Engineer: The site on this DUF3572 domain-containing protein from Hyphomicrobiales is mostly helical, with nonpolar side chains lying among acidic ones and a few arginines. An antibody Fv has to cover the greasy surface while accommodating the charges around it.

The target sequence is: MRSSKPLSTQQAAREVSLGALSYLAVDPERIGPFLAESGLSPADLRGAIGSSAFHVALLDYMINRQDLLVAYADEAEIEPGHVVAAREILAHADIGEE

The starting Fv is: VH: QVQLQESGPGLVKPSETLSLTCTVSGFKVSRRDRHWVRQAPGKGLEWLGVIKKDGSTYYNTPFTSRLTISVDTSKNQFSLKLSSVTAADTAVYYCAREHVGYFDHWGQGTLVTVSS VL: EIVLTQSPDFQSVTPKEKVTITCRASQSSIYLWHWYQQKPDQSPKLLIKHDPIPESGIPSRFSGSGSGTDFTLTINSLEAEDAATYYCQQSSYNTVTFGQGTKLEIK

Analyst: Everything said here about binding, structures and outcomes alike, comes from computational prediction rather than measurement. H: and L: mark the binder's heavy and light chains, and unprefixed residues belong to the target. Numbering runs sequentially along each chain, without an antibody scheme. Each trial is built on and compared with the incumbent, the best design so far.

Engineer: What does H:Gly101 to Phe do in CDR-H3?

Analyst: It is predicted to be tolerated, with no real gain, so the incumbent stays. Glycine only grazes Ser22, whereas the ring rests against Ser22, Tyr23 and Val26. However, neighboring H:Val100 loses its backbone hydrogen bond to Ser22 and its contact with Tyr23, which may offset the added packing.

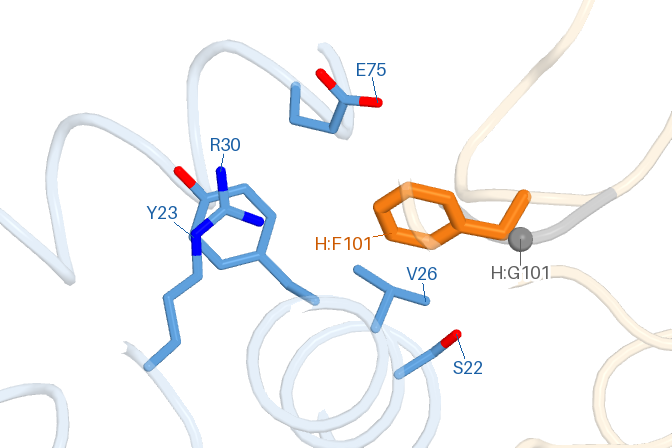
H:Gly101 to Phe, with the old residue gray, the new one orange, and target residues including Ser22, Tyr23 and Val26 blue. Only one of the repeated predictions is pictured each time, with dashes for its possible hydrogen bonds; the text follows the consensus of the predictions, so the two can differ.

Engineer: And H:Arg32 to His, in CDR-H1?

Analyst: The calculation is indifferent, and arginine is kept. It forms a salt bridge with Glu77, lies against Glu75 and hydrogen-bonds to that residue's backbone. Histidine offers just a hydrogen bond to Glu77, suggesting that the salt bridge is not essential.

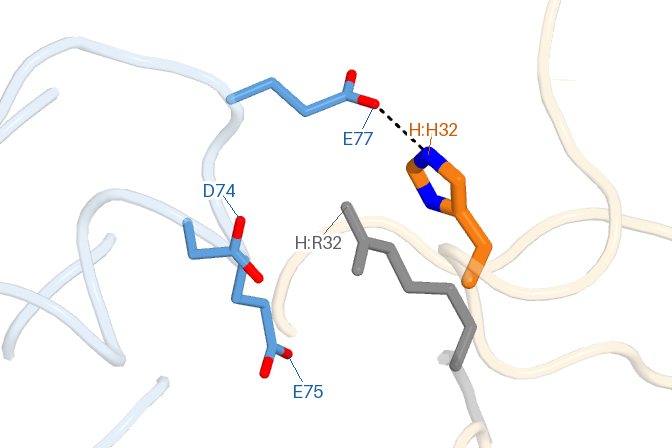
H:Arg32 to His beside Asp74, Glu75 and Glu77.

Engineer: What about H:Arg32 to Phe?

Analyst: That is disfavored. The variant cannot be placed reliably on the target, so its contacts are unknown. Phenylalanine has neither a charge nor a side-chain hydrogen-bond donor, and plausibly suits this acidic patch less well than arginine or histidine.

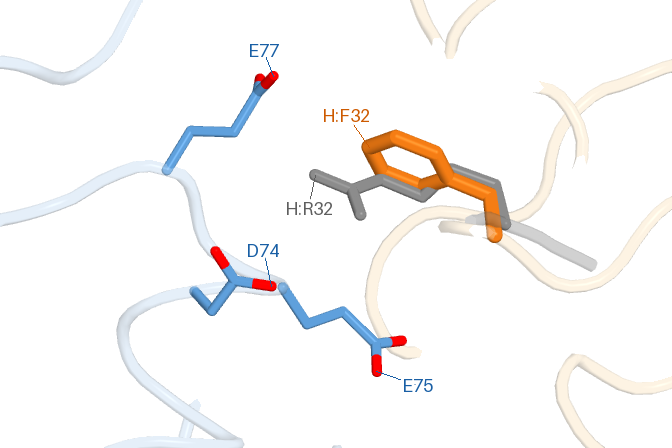
H:Arg32 to Phe, shown with Asp74, Glu75 and Glu77.

Engineer: In CDR-L3, how does L:Tyr93 to Pro fare?

Analyst: It is predicted to be advantageous and becomes the incumbent. Tyrosine contacts Val26, Asp27 and Pro28 and makes a backbone-to-backbone hydrogen bond with Val26. Proline retains only the packing against Val26 and Pro28. The contacts do not explain the gain, though proline's restricted backbone might help shape the loop.

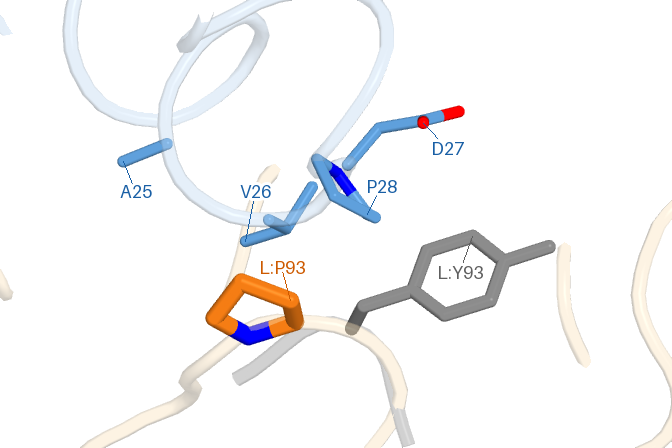
L:Tyr93 to Pro near Val26, Asp27 and Pro28.

Engineer: What happens with L:Ile30 to Asn, in CDR-L1?

Analyst: The variant is expected to be a much weaker binder. Isoleucine nestles among Ala25, Ile31, Pro42 and Leu45, all nonpolar. No dependable pose emerges with asparagine, whose amide would probably give up water there without finding good polar partners.

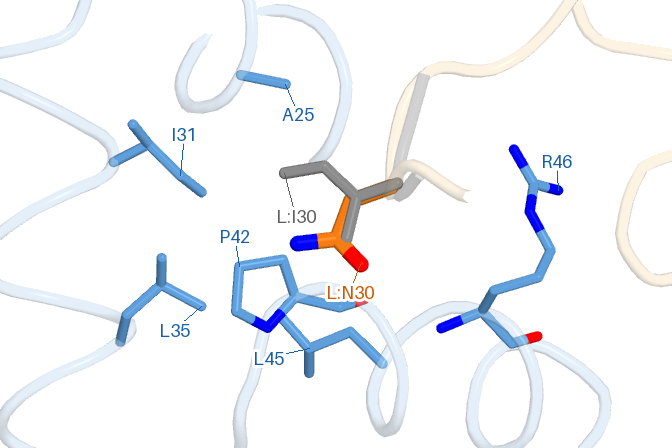
L:Ile30 to Asn, overlaid on the earlier design's pose, with Ala25, Ile31, Pro42 and Leu45.

Engineer: And L:Ile30 to Lys?

Analyst: It is predicted to be severely damaging, again with no trustworthy placement. Lysine has a hydrocarbon stem, but it ends in a charge that is costly to bury. Both substitutions suggest that the patch under isoleucine needs a hydrophobic partner.

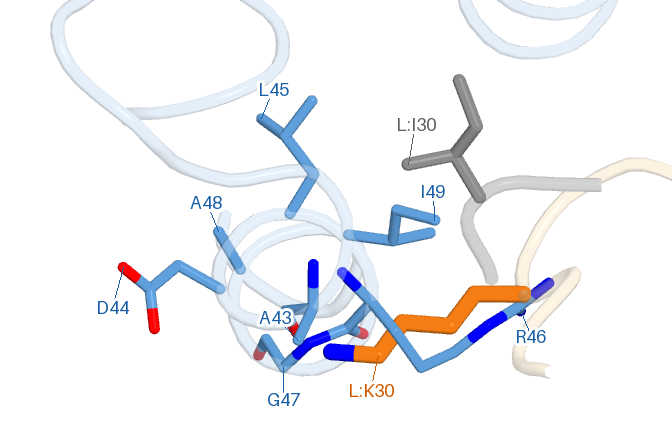
L:Ile30 to Lys, overlaid on the earlier design's pose, with Asp44, Leu45, Arg46 and Ile49.

Engineer: What comes of L:Ser92 to Lys, in CDR-L3?

Analyst: The calculation disfavors it. Serine only brushes Val26, and lysine makes similarly marginal contact with Ala25 and Val26. The long charged side chain gains no clear partner, but the contacts leave the loss unexplained.

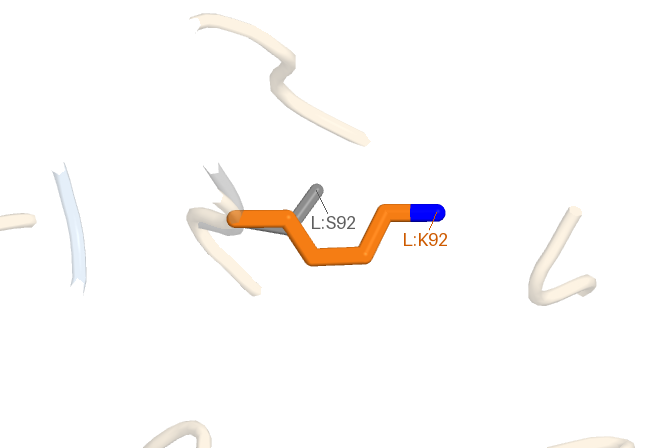
L:Ser92 to Lys, with no target residue near enough to be drawn.

Engineer: Back in CDR-H3, how about H:Gly101 to Ala?

Analyst: This is favored, and alanine joins L:Pro93 in the incumbent. Like glycine, it merely skims Ser22 and Val26. The differences lie elsewhere: L:His50 reaches Gly19 and L:Asp51 forms a salt bridge with Arg46, while H:Val100 loses its backbone hydrogen bond to Ser22. A methyl group may steady the loop or adjust the docking without the bulk of phenylalanine.

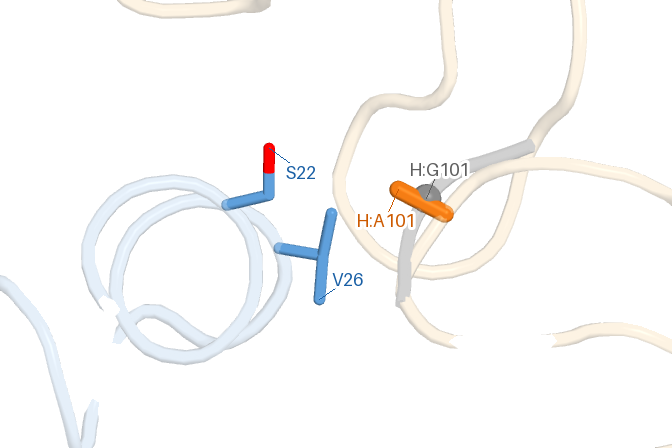
H:Gly101 to Ala beside Ser22 and Val26.

Engineer: What if H:Arg32 to Tyr comes together with L:Pro93 to Ser?

Analyst: The pair is strongly disfavored. In the incumbent, arginine makes salt bridges with both Asp74 and Glu77, bonds to the Asp74 backbone and touches Glu75. Tyrosine engages only Glu77, through packing and a hydrogen bond, and H:His99 loses its own contact with that residue. Serine meets Pro28 as proline does. Lost charge pairing or a looser light-chain loop could be responsible, and this trial cannot separate them.

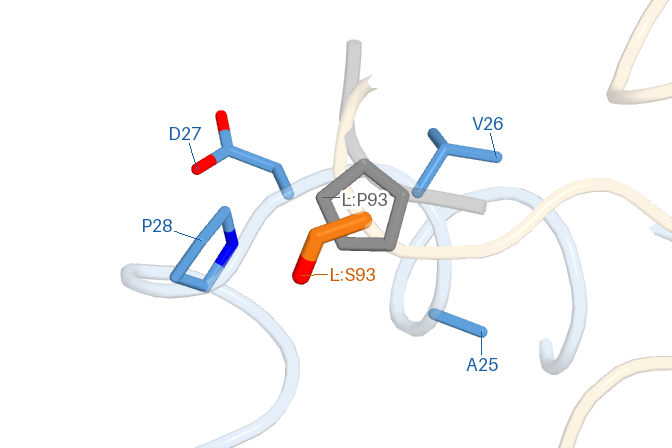
L:Pro93 to Ser with the target stretch from Ala25 to Pro28.

Engineer: How does H:His99 to Val, in CDR-H3, compare?

Analyst: A weaker binder is expected. Histidine lies against Ala76 and Glu77, while valine hardly reaches Glu75. H:Arg31 and H:Arg32 gain polar contacts, but the packing of H:Val100 against Ala76 and of L:His50 against Gly19 disappears, as does the L:Asp51 salt bridge. The effect seems to spread across both chains.

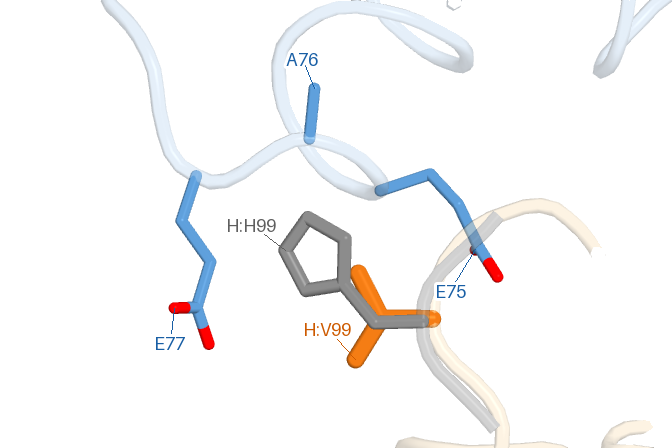
H:His99 to Val near Glu75, Ala76 and Glu77.

Engineer: And H:His99 to Tyr?

Analyst: That is predicted to be very damaging, so histidine stays. Tyrosine still touches Ala76 and adds a hydrogen bond to its backbone, but gives up Glu77. Again the two arginines gain contacts while H:Val100 loses Ala76 and L:His50 loses Gly19. Histidine's compact polar ring may fit better than either replacement, although the contacts do not account for so large a drop.

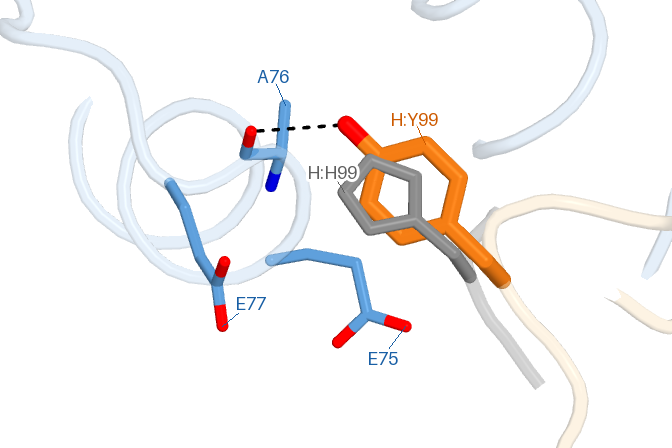
H:His99 to Tyr alongside Glu75, Ala76 and Glu77.

Engineer: What is the result of L:Ser92 to Gly with L:Pro93 to Asn?

Analyst: This variant is expected to be a much stronger binder, and both substitutions enter the incumbent. Serine has no steady contact at this stage, whereas glycine lightly touches Ala25 and Val26. Asparagine trades proline's packing against Pro28 for a backbone-to-backbone hydrogen bond with Val26.

Elsewhere, H:Arg32 bonds to the Glu75 backbone and H:Val100 exchanges Ser22 for Tyr72, although L:Ile30 loses Pro42 and H:Lys52 approaches the like-charged Arg30. Glycine may let the loop settle against the target. The Val26 bond is unlikely to be the whole explanation, since tyrosine also makes it, and neither substitution can be credited alone.

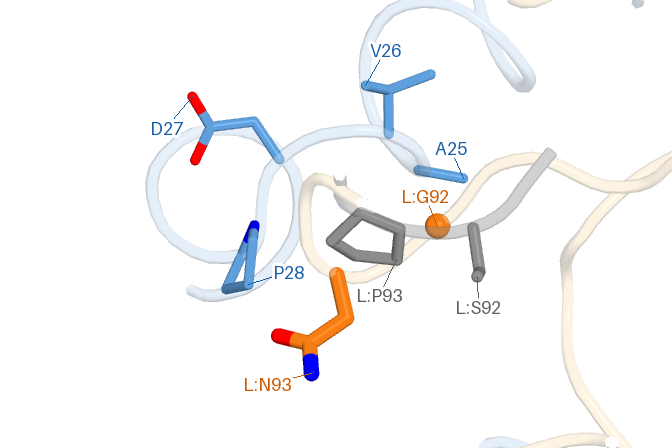
L:Ser92 to Gly and L:Pro93 to Asn beside Ala25, Val26, Asp27 and Pro28.

Engineer: What does H:Val100 to Lys do in CDR-H3?

Analyst: It is predicted to be damaging. Valine sits among Gly19, Tyr23, Tyr72, Glu75 and Ala76, with a backbone hydrogen bond to Glu75. Lysine keeps that bond but loses the packing against Tyr23 and Glu75, and gains no salt bridge despite the nearby acids. H:His99 also loses Glu77, and L:His50 loses Gly19. The space probably suits a shorter, uncharged side chain.

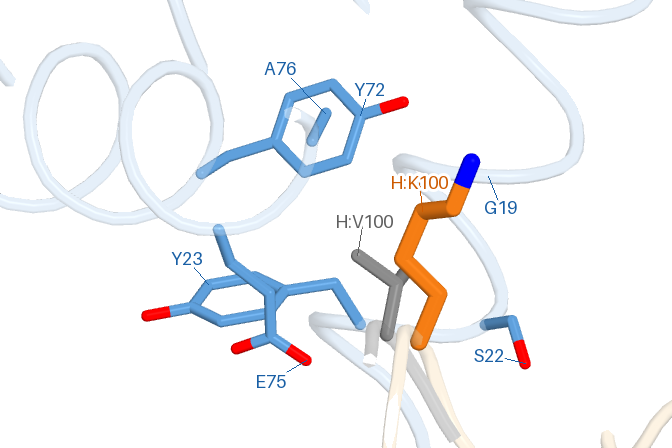
H:Val100 to Lys among Gly19, Tyr23, Tyr72, Glu75 and Ala76.

Engineer: And H:Lys52 to Thr, in CDR-H2, combined with L:Asn93 to Leu?

Analyst: The calculation heavily disfavors the combination. Threonine removes the positive charge near Arg30 and makes no lasting contact. Leucine preserves the Val26 backbone bond and adds packing against Asp27 and Pro28. Both look reasonable locally, yet H:Val100 loses its bond to Glu75, L:Leu32 loses Leu21 and L:His50 loses Gly19. Those wider losses may matter, but cannot be assigned to either substitution.

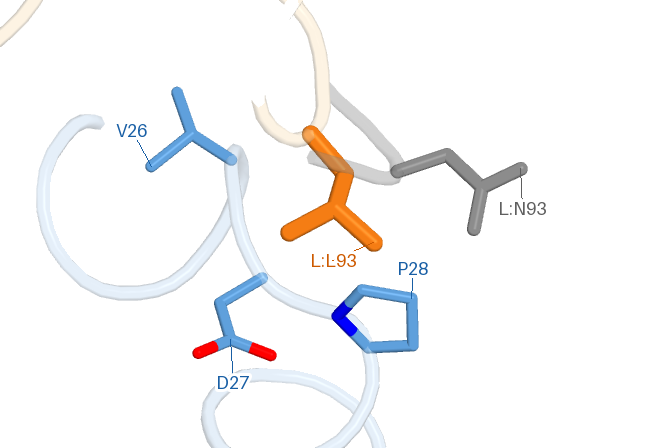
L:Asn93 to Leu next to Val26, Asp27 and Pro28.

Engineer: How does H:Val100 to Ser fare?

Analyst: It is predicted to be tolerated, without displacing the incumbent. Serine keeps the backbone bond to Glu75 but, of valine's packing partners, only Tyr23. New salt bridges join H:Asp33 to Arg30 and H:Lys52 to Asp27, while the one between H:Lys53 and Glu75 goes. These changes may roughly balance.

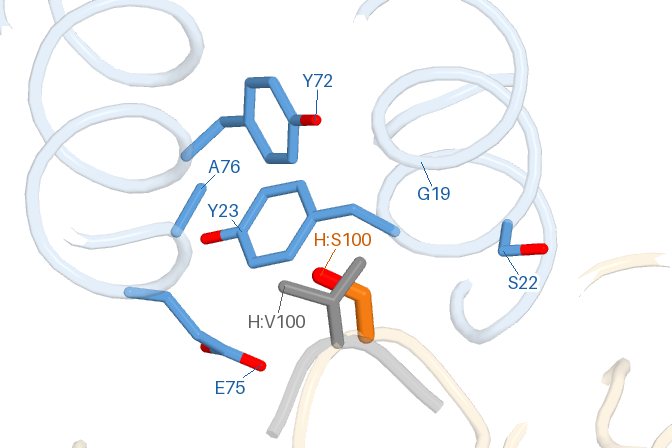
H:Val100 to Ser with Gly19, Tyr23, Tyr72 and Glu75.

Engineer: What about L:Ser28 to Arg plus L:Ser29 to Ile, in CDR-L1?

Analyst: Together they are expected to give a far weaker binder. Both serines lie at the fringe of Arg46. The new arginine puts a positive charge beside it, and isoleucine finds no steady partner. Arg46 loses both its hydrogen bond to the L:Tyr31 backbone and its salt bridge with L:Asp51. Repulsion is a plausible cause, though the arginine is not tested alone.

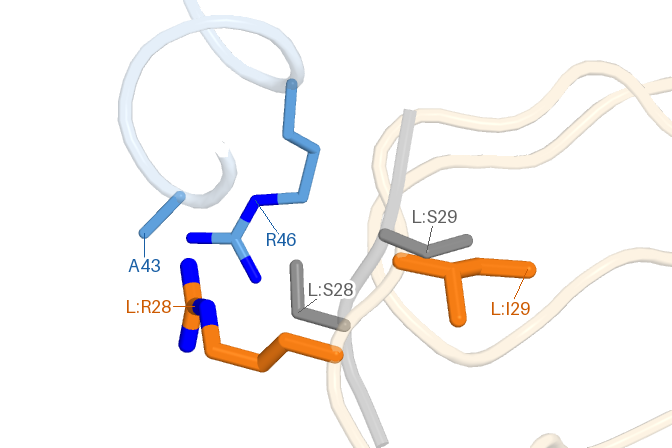
L:Ser28 to Arg and L:Ser29 to Ile near Ala43 and Arg46.

Engineer: And H:Val100 to Asn?

Analyst: The prediction is about level, so valine remains. Asparagine keeps the packing and backbone bond with Glu75, gives up valine's other packing, and hydrogen-bonds to the Gly19 backbone. That bond may help offset those lost at H:Arg32 and L:Tyr31. As with serine, a compact polar residue appears acceptable here.

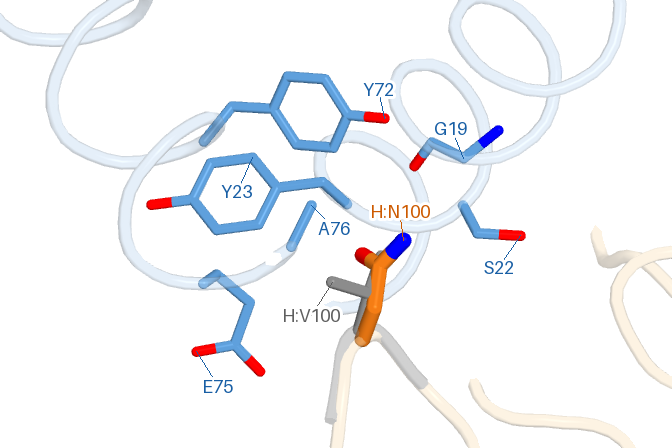
H:Val100 to Asn amid Gly19, Tyr23, Glu75 and Ala76.

Engineer: Which design ranks highest overall?

Analyst: The one carrying H:Gly101 to Ala, L:Ser92 to Gly and L:Tyr93 to Asn. It is expected to be a much stronger binder than the starting Fv, and its interface is predicted with confidence.

Its sequence is: VH: QVQLQESGPGLVKPSETLSLTCTVSGFKVSRRDRHWVRQAPGKGLEWLGVIKKDGSTYYNTPFTSRLTISVDTSKNQFSLKLSSVTAADTAVYYCAREHVAYFDHWGQGTLVTVSS VL: EIVLTQSPDFQSVTPKEKVTITCRASQSSIYLWHWYQQKPDQSPKLLIKHDPIPESGIPSRFSGSGSGTDFTLTINSLEAEDAATYYCQQSGNNTVTFGQGTKLEIK

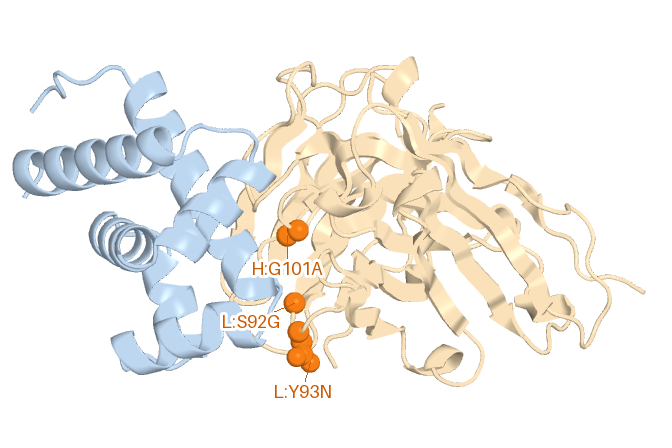
The whole final complex, with the target pale blue, the binder pale orange and the side chains that differ from the start as orange spheres.

Engineer: So what does this target want from a binder?

Analyst: The predictions favor hydrophobic cover from the light chain, particularly isoleucine at L:30 against Ala25, Ile31 and Leu45, with L:Leu32, L:His50 and L:Ile53 around Leu18. They favor glycine and asparagine together at L:92 and L:93, where the loop's backbone bonds to Val26, and the best design pairs Arg46 with L:Asp51.

On the heavy chain, they favor basic or polar partners for Asp74, Glu75 and Glu77, including arginine or histidine at H:32 and histidine at H:99, alongside salt bridges from H:Arg31, H:Lys53 and H:Arg97. H:100 accepts a compact neutral side chain, and alanine is preferred at H:101.

They disfavor polar or charged residues at L:30, phenylalanine at H:32, valine or tyrosine at H:99, lysine at H:100 or L:92, and probably positive charge beside Arg46. Extra local contact does not reliably help, so each substitution is best judged by what the whole predicted interface retains.